Engineer: A tryptophan sits in a loop at this site, among histidines and arginines. The target is a heme/steroid binding protein from Arcicella, possibly just one domain of it.

The target sequence is MLKKYSKSQLSLRNGQDRDEIWVAYKGHIYDVTHSRLWRNGKHYEHWAGQDLTDELKDAPHTDKVFEKFVVVGELV

The starting binder, a nanobody, is QVQLQESGGGLVQAGGSLRLSCTVSGRDIYDIVVGWFRQAAGKGREFVAAMIAELGLAYHTDSVKGRFTISKDSAKNTMYLQMNSLKPEDTAVYYCAHSLDAFYVEKESVYENWGQGTQVTVSS

Structure prediction before any mutation:
Amino acid sequence: MLKKYSKSQLSLRNGQDRDEIWVAYKGHIYDVTHSRLWRNGKHYEHWAGQDLTDELKDAPHTDKVFEKFVVVGELV
Amino acid sequence: QVQLQESGGGLVQAGGSLRLSCTVSGRDIYDIVVGWFRQAAGKGREFVAAMIAELGLAYHTDSVKGRFTISKDSAKNTMYLQMNSLKPEDTAVYYCAHSLDAFYVEKESVYENWGQGTQVTVSS
């Protein structure tokens, strides 16, 4: 059962406003809170709590990366 | 502040094997992407393979699939490139590099720090 979250709700999960770090891709929200790569990368600090669909449109391996993380909901 | 040092290059006969090492300092290999690139004489630097150690994901360019394997040793903070069934076309300087980008691992431009390179020469 997938919960639905607004862009505003997603944006709070940036590791600063709330402890969680979530990102969205193609309508699904992924929990990357405990990923060392996401926590330690300055590049990923900008993307925390954001919809990455447009940013990753040309990335060839996106699905395999997101398969490693839990889907927490859908972005509406 | 991240430093990478390649080792293990050398001269090998076609069909032979070599293992390259990339020892990383300044960051834990589980915090980064480590990529391998190579540059043959007179050519541009091309992607060979990369690993996202945290996720256990490895990527290889088509010409090395099935012949090259990335592995890691976290205790030594080191990535390995095992190169089997070597061909003269694999002759190049091999570089390891690090990136914080898990999505564009094949793009040279996302890699921030580079090793100095190690020569691999495959004789026929």

How do they meet?

Analyst: All structures and outcomes here are computed, with no measurements behind them. Numbering runs sequentially along each chain, without an antibody scheme. The tryptophan is target W38, and binder F103 in CDR3 rests against it and nearby hydrophobic residues. In CDR1, binder D28 and D31 form salt bridges with target R36, while CDR2 reaches target S35, H61, V65 and K68.

Engineer: Each design is compared with the parent sequence, meaning the best so far. What does L57Y/Y59T in CDR2, or L57->Y/Y59->T, do?

Analyst: Predicted binding is weaker. Binder L57 lies against target V65 and K68, whereas the tyrosine touches K64 and hydrogen bonds to H61. Binder T59 keeps its predecessor's contact with H61. Leaving V65 may be costly, but the two edits cannot be separated, and neither is kept.

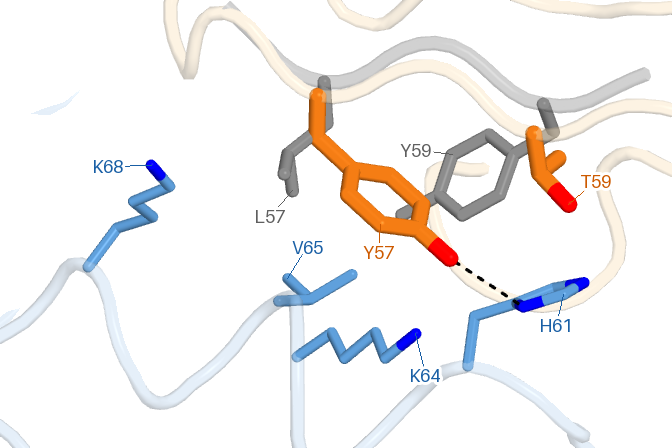
L57->Y/Y59->T beside target H61, K64, V65 and K68, with old side chains gray, new ones orange and target residues blue. In every panel, a dashed line is a polar contact in that particular model; the text counts only contacts that most of the models share.

Engineer: What about A102->M in CDR3?

Analyst: This design has stronger predicted binding and becomes the parent sequence. The alanine offers only a backbone hydrogen bond to target Y44. Methionine retains that and reaches target L37, W38 and V65, so its flexible, nonpolar chain probably fills hydrophobic space that alanine leaves empty.

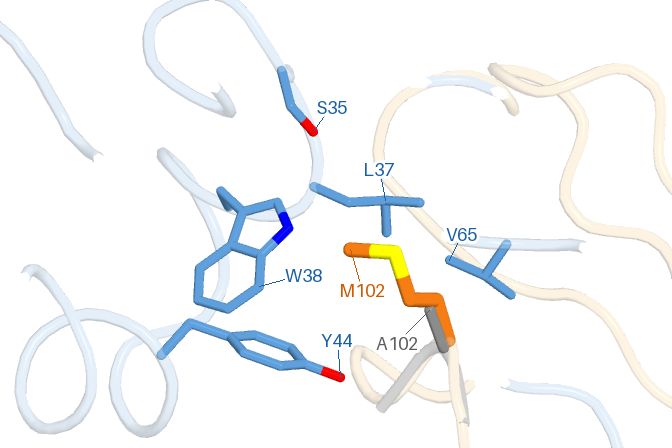
A102->M with target S35, L37, W38, Y44 and V65.

Engineer: And D31->Y in CDR1?

Analyst: Predicted binding is about the same, so the parent sequence stays. The aspartate's salt bridge to target R36 and hydrogen bond to N40 give way to tyrosine lying against R36. Binder D28 loses its salt bridge too. Aromatic rings can pack well on arginine, which may compensate here.

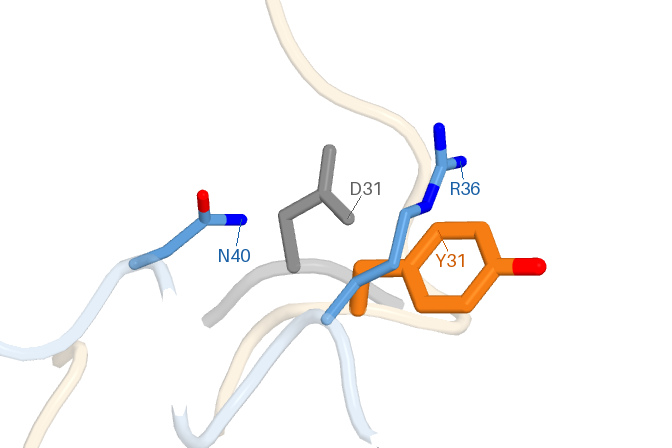
D31->Y with target R36 and N40.

Engineer: How does E54->H/L100->M, spanning CDR2 and CDR3, fare?

Analyst: It weakens predicted binding and is dropped. Binder E54 hydrogen bonds to target S35 and the backbone of R36 and L37, and histidine keeps only the S35 bond. Binder M100 adds target L37 and N40 to the leucine's contact with G41. The lost backbone bonds may outweigh that packing, though either edit could be responsible.

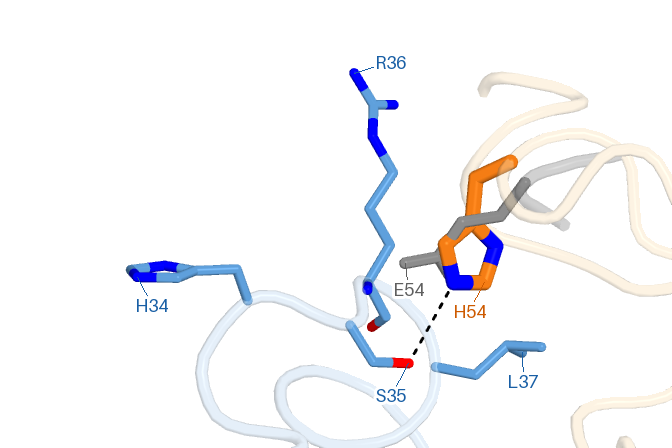
E54->H with target H34, S35, R36 and L37.

Engineer: What happens with E106->D in CDR3?

Analyst: Predicted binding gets stronger, and the edit joins the parent sequence. The shorter acid gives up a hydrogen bond to target H61 and settles against P60. Binder Y59 also reaches P60, L57 reaches target K64, and the M102 backbone bonds to H61, although binder Y104 loses its bond to the target A59 backbone. The benefit plausibly comes from a closer fit around P60 and H61.

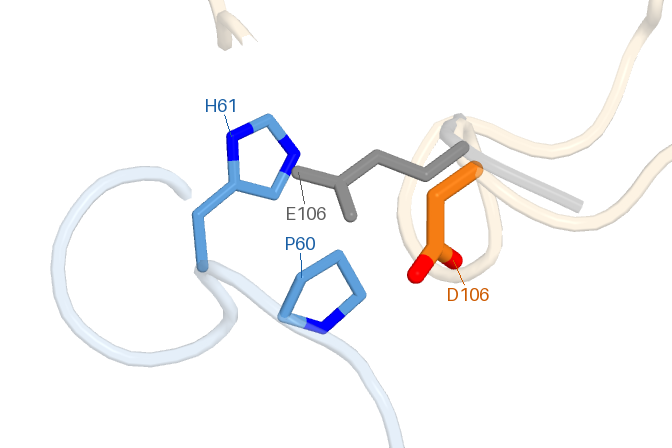
E106->D with target P60 and H61.

Engineer: Staying in CDR3, what about Y104->R/V105->H?

Analyst: The pair gives weaker predicted binding and is not kept. Binder Y104 lies along target L56, D58 and A59 and bonds to the E55 backbone. Arginine keeps that bond and adds a salt bridge to D58 and a hydrogen bond to H46, but leaves L56 and A59. Binder residue 105 touches target H61 either way. Contacts with target P60 and the binder M102 bond to H61 also disappear, so the new polar contacts may not repay the lost fit.

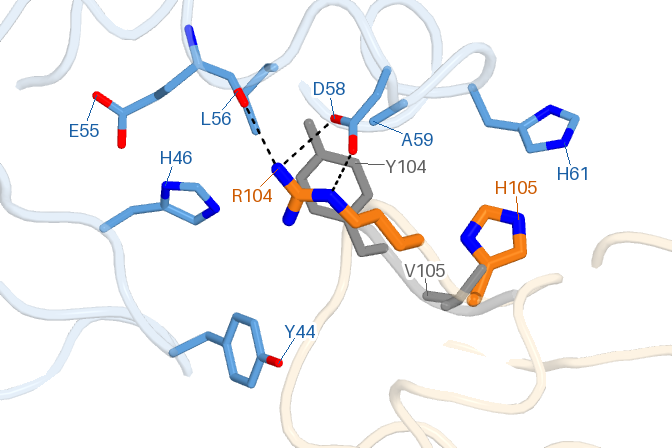
Y104->R/V105->H with target Y44, H46, E55, L56, D58, A59 and H61.

Engineer: And Y59->D/V105->F, in CDR2 and CDR3?

Analyst: Binding is predicted to be weaker, leaving the parent sequence as it is. Aspartate gains a hydrogen bond to target H61 but loses the tyrosine's contact with P60. Phenylalanine touches H61 as valine does, and binder M102 loses its backbone bond there. Either edit might disturb the fit around this loop.

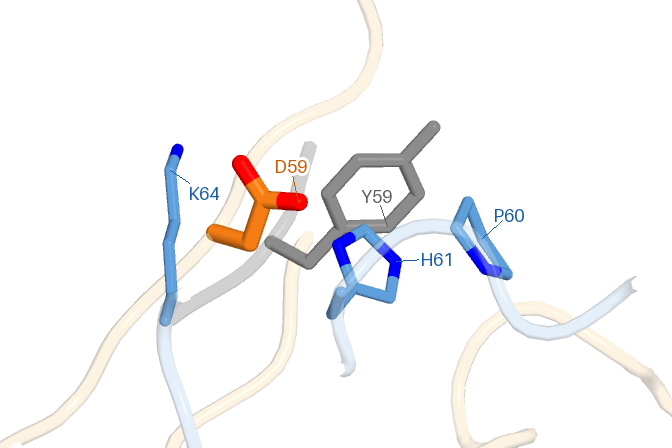
Y59->D with target P60, H61 and K64.

Engineer: What does Y104->Q do alone?

Analyst: Predicted binding weakens, so tyrosine stays. Glutamine finds no lasting contact with the target, forfeiting both the E55 backbone bond and the packing along L56, D58 and A59. This suggests that a broad, rigid ring suits that surface better than a flexible polar chain.

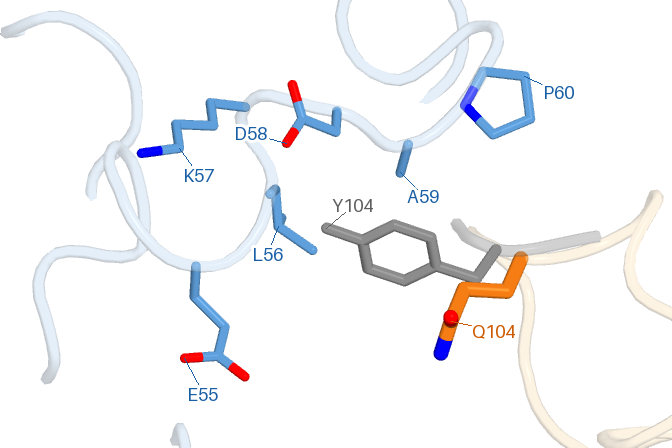
Y104->Q with target E55, L56, K57, D58, A59 and P60.

Engineer: How about Y30->R/L57->V, in CDR1 and CDR2?

Analyst: Stronger predicted binding makes this the new parent sequence. Valine keeps target V65 and K68 while releasing H61 and K64. Binder R30 lies against target R36 as the tyrosine does, but brings like charges together, and binder D28 loses its salt bridge. Meanwhile binder D31 gains a salt bridge to target R39, and binder L100 and D101 reach target Y44. Those shifts may explain the gain, which cannot be assigned to either edit alone.

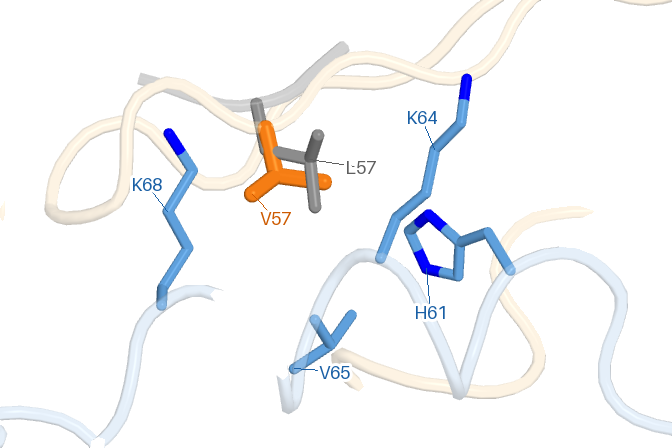
L57->V with target H61, K64, V65 and K68.

Engineer: What is the effect of I52->V in CDR2?

Analyst: Predicted binding is essentially unchanged, and isoleucine is retained. It rests on target H61, while the smaller valine only grazes H61 and L37. That contact seems to contribute little.

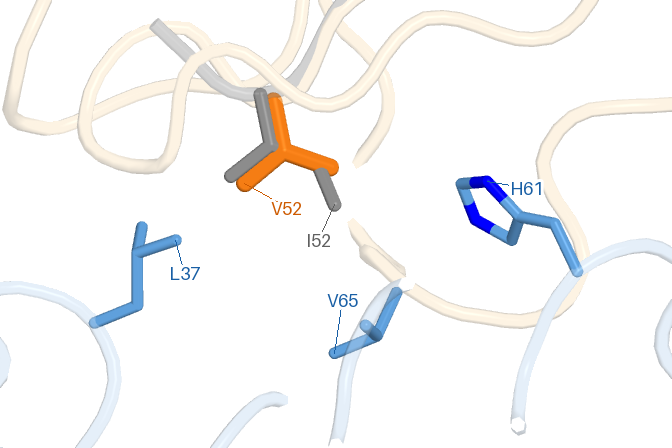
I52->V with target L37, H61 and V65.

Engineer: What does D31->Y do in the current parent sequence?

Analyst: Here predicted binding is much weaker, and the edit is discarded. Binder D31 now bridges both target R36 and R39, whereas tyrosine merely lies against R36. Binder R30 and E54 also stop packing on R36. The same edit is neutral in the earlier background, so the acid has probably become more important with a second partner and a positive neighbor at binder position 30.

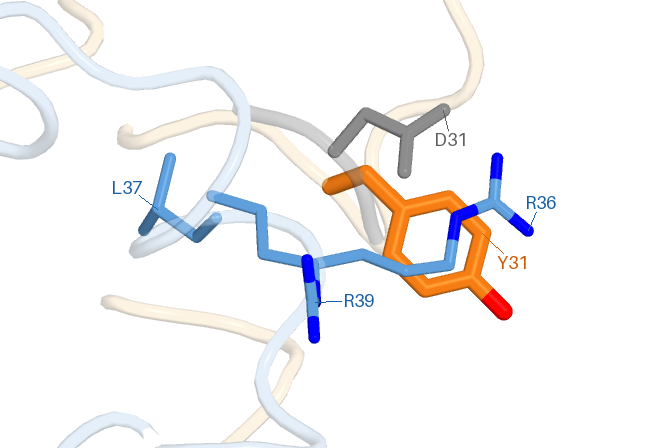
D31->Y with target R36, L37 and R39.

Engineer: And V57->P in CDR2?

Analyst: That design is predicted to bind far more weakly, so valine stays. Proline keeps target K68 but loses V65. Further away, binder D31 loses target R39, and binder L100 and D101 leave target Y44. Proline restricts the backbone and lacks an amide hydrogen, so it may reshape CDR2 and shift the whole binder.

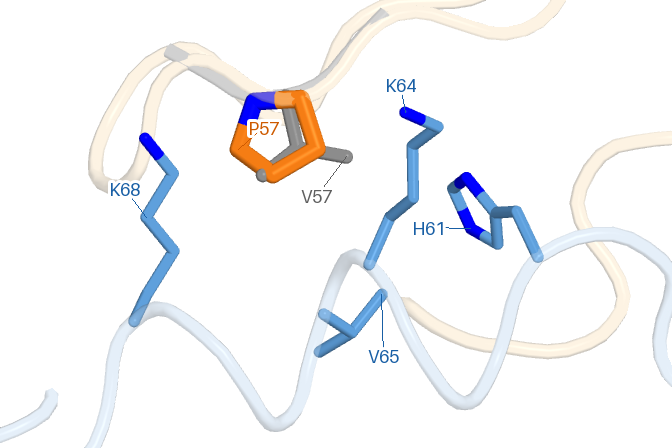
V57->P with target H61, K64, V65 and K68.

Engineer: What about D31->T in CDR1?

Analyst: Predicted binding becomes much weaker, and aspartate is kept. Threonine touches target R36 but cannot replace either salt bridge. Binder L100 and D101 also leave target Y44, and D101 loses its hydrogen bond to H46. With both a small and a large neutral residue faring poorly in this parent sequence, charge looks like the important property.

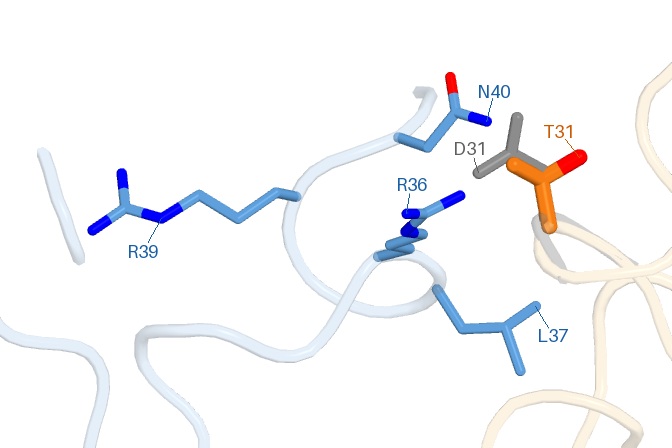
D31->T with target R36, L37, R39 and N40.

Engineer: How does M102->F in CDR3 compare?

Analyst: Far weaker predicted binding rules it out. In this parent sequence, methionine nestles against target L37, W38 and H43, with backbone bonds to H43 and H61. Phenylalanine touches L37, W38 and V65 but loses the H43 contact and both bonds, and the binder D31 bridge to target R39 goes too. The space apparently rewards more bulk than alanine, yet accommodates a flexible chain better than a rigid ring.

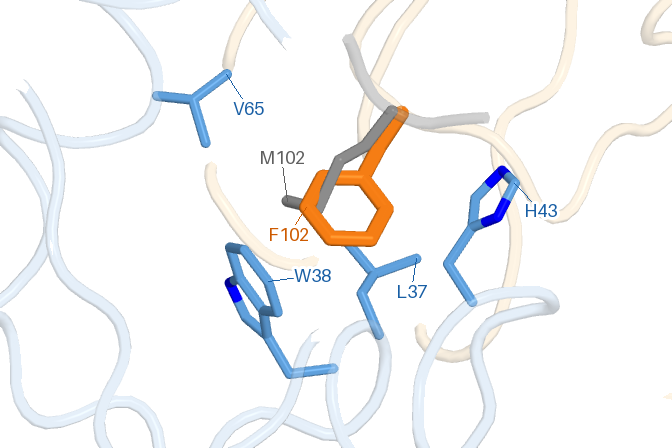
M102->F with target L37, W38, H43 and V65.

Engineer: What comes of Y59->N in CDR2?

Analyst: Predicted binding is much weaker, so the parent sequence stands. Tyrosine covers target P60 and H61, which asparagine hardly reaches. Binder contacts with target R39, Y44 and H46 are lost as well. The ring may steady the binder's position, consistent with the weaker predictions for the paired designs carrying threonine or aspartate here.

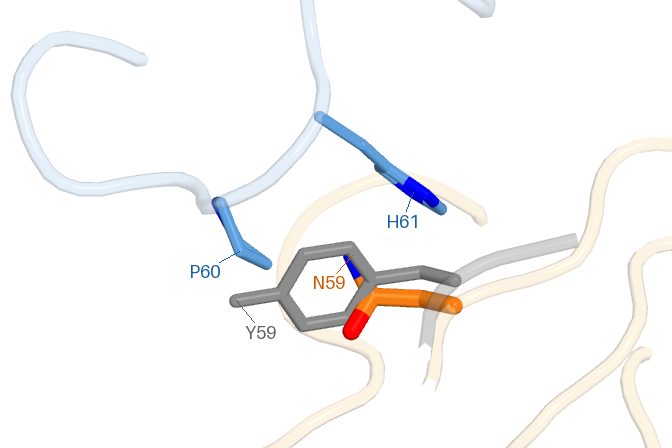
Y59->N with target P60 and H61.

Engineer: And I32->T in CDR1?

Analyst: The prediction is for weaker binding, and the edit is not adopted. Both side chains only brush target L37, so the contacts do not explain the difference.

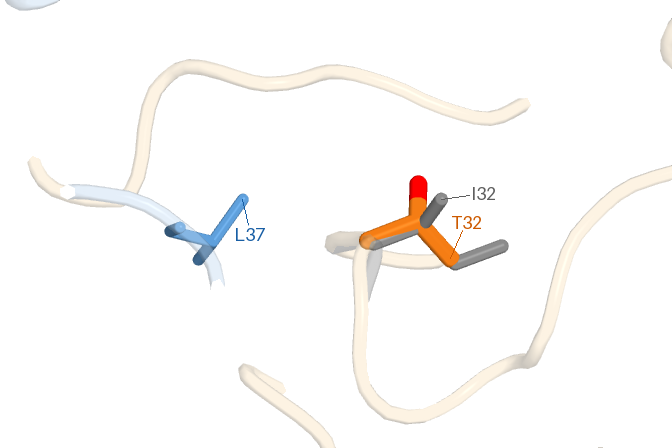
I32->T with target L37.

Engineer: Which design is best overall?

Analyst: The one carrying Y30->R/L57->V/A102->M/E106->D. Its predicted binding is far stronger than the starting binder's, and its interface is modelled with confidence.

Its sequence is QVQLQESGGGLVQAGGSLRLSCTVSGRDIRDIVVGWFRQAAGKGREFVAAMIAELGVAYHTDSVKGRFTISKDSAKNTMYLQMNSLKPEDTAVYYCAHSLDMFYVDKESVYENWGQGTQVTVSS

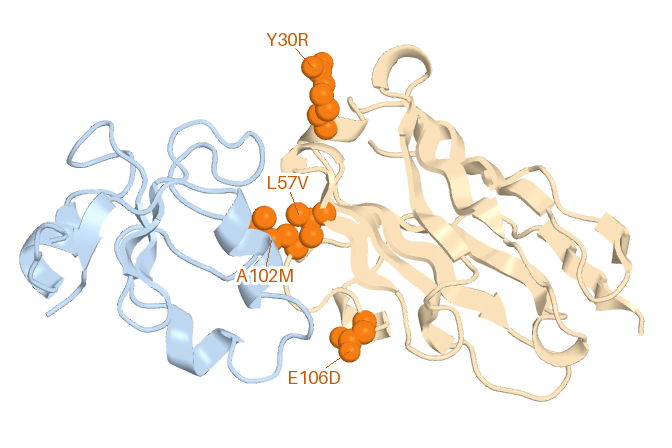
The whole final complex, with the target pale blue, the binder pale orange and side chains that differ from the start as orange spheres.

Engineer: So what does this target want from a binder?

Analyst: The predictions favor a hydrophobic center supplied by CDR3. Binder position 102 suits flexible methionine against target L37, W38 and H43. Beside it, binder F103 contacts target W38, H43, H46, L56, T62, V65 and F66, though no edit tests its importance.

Around that center, they favor tyrosine at binder 104 along target L56, D58 and A59, and tyrosine at binder 59 over target P60 and H61, with a short acid at binder 106 beside P60. Aspartate at binder 31 pairs with target R36 and R39. With less certainty, because the evidence comes from paired edits, binder 54 suits glutamate bonding to target S35 and the neighboring backbone, and binder 57 suits a compact aliphatic residue against target V65 and K68.

The predictions argue against proline at binder 57, phenylalanine at 102, threonine at 32, polar replacements for the rings at 59 and 104, and removing the charge at 31 once it serves both target arginines.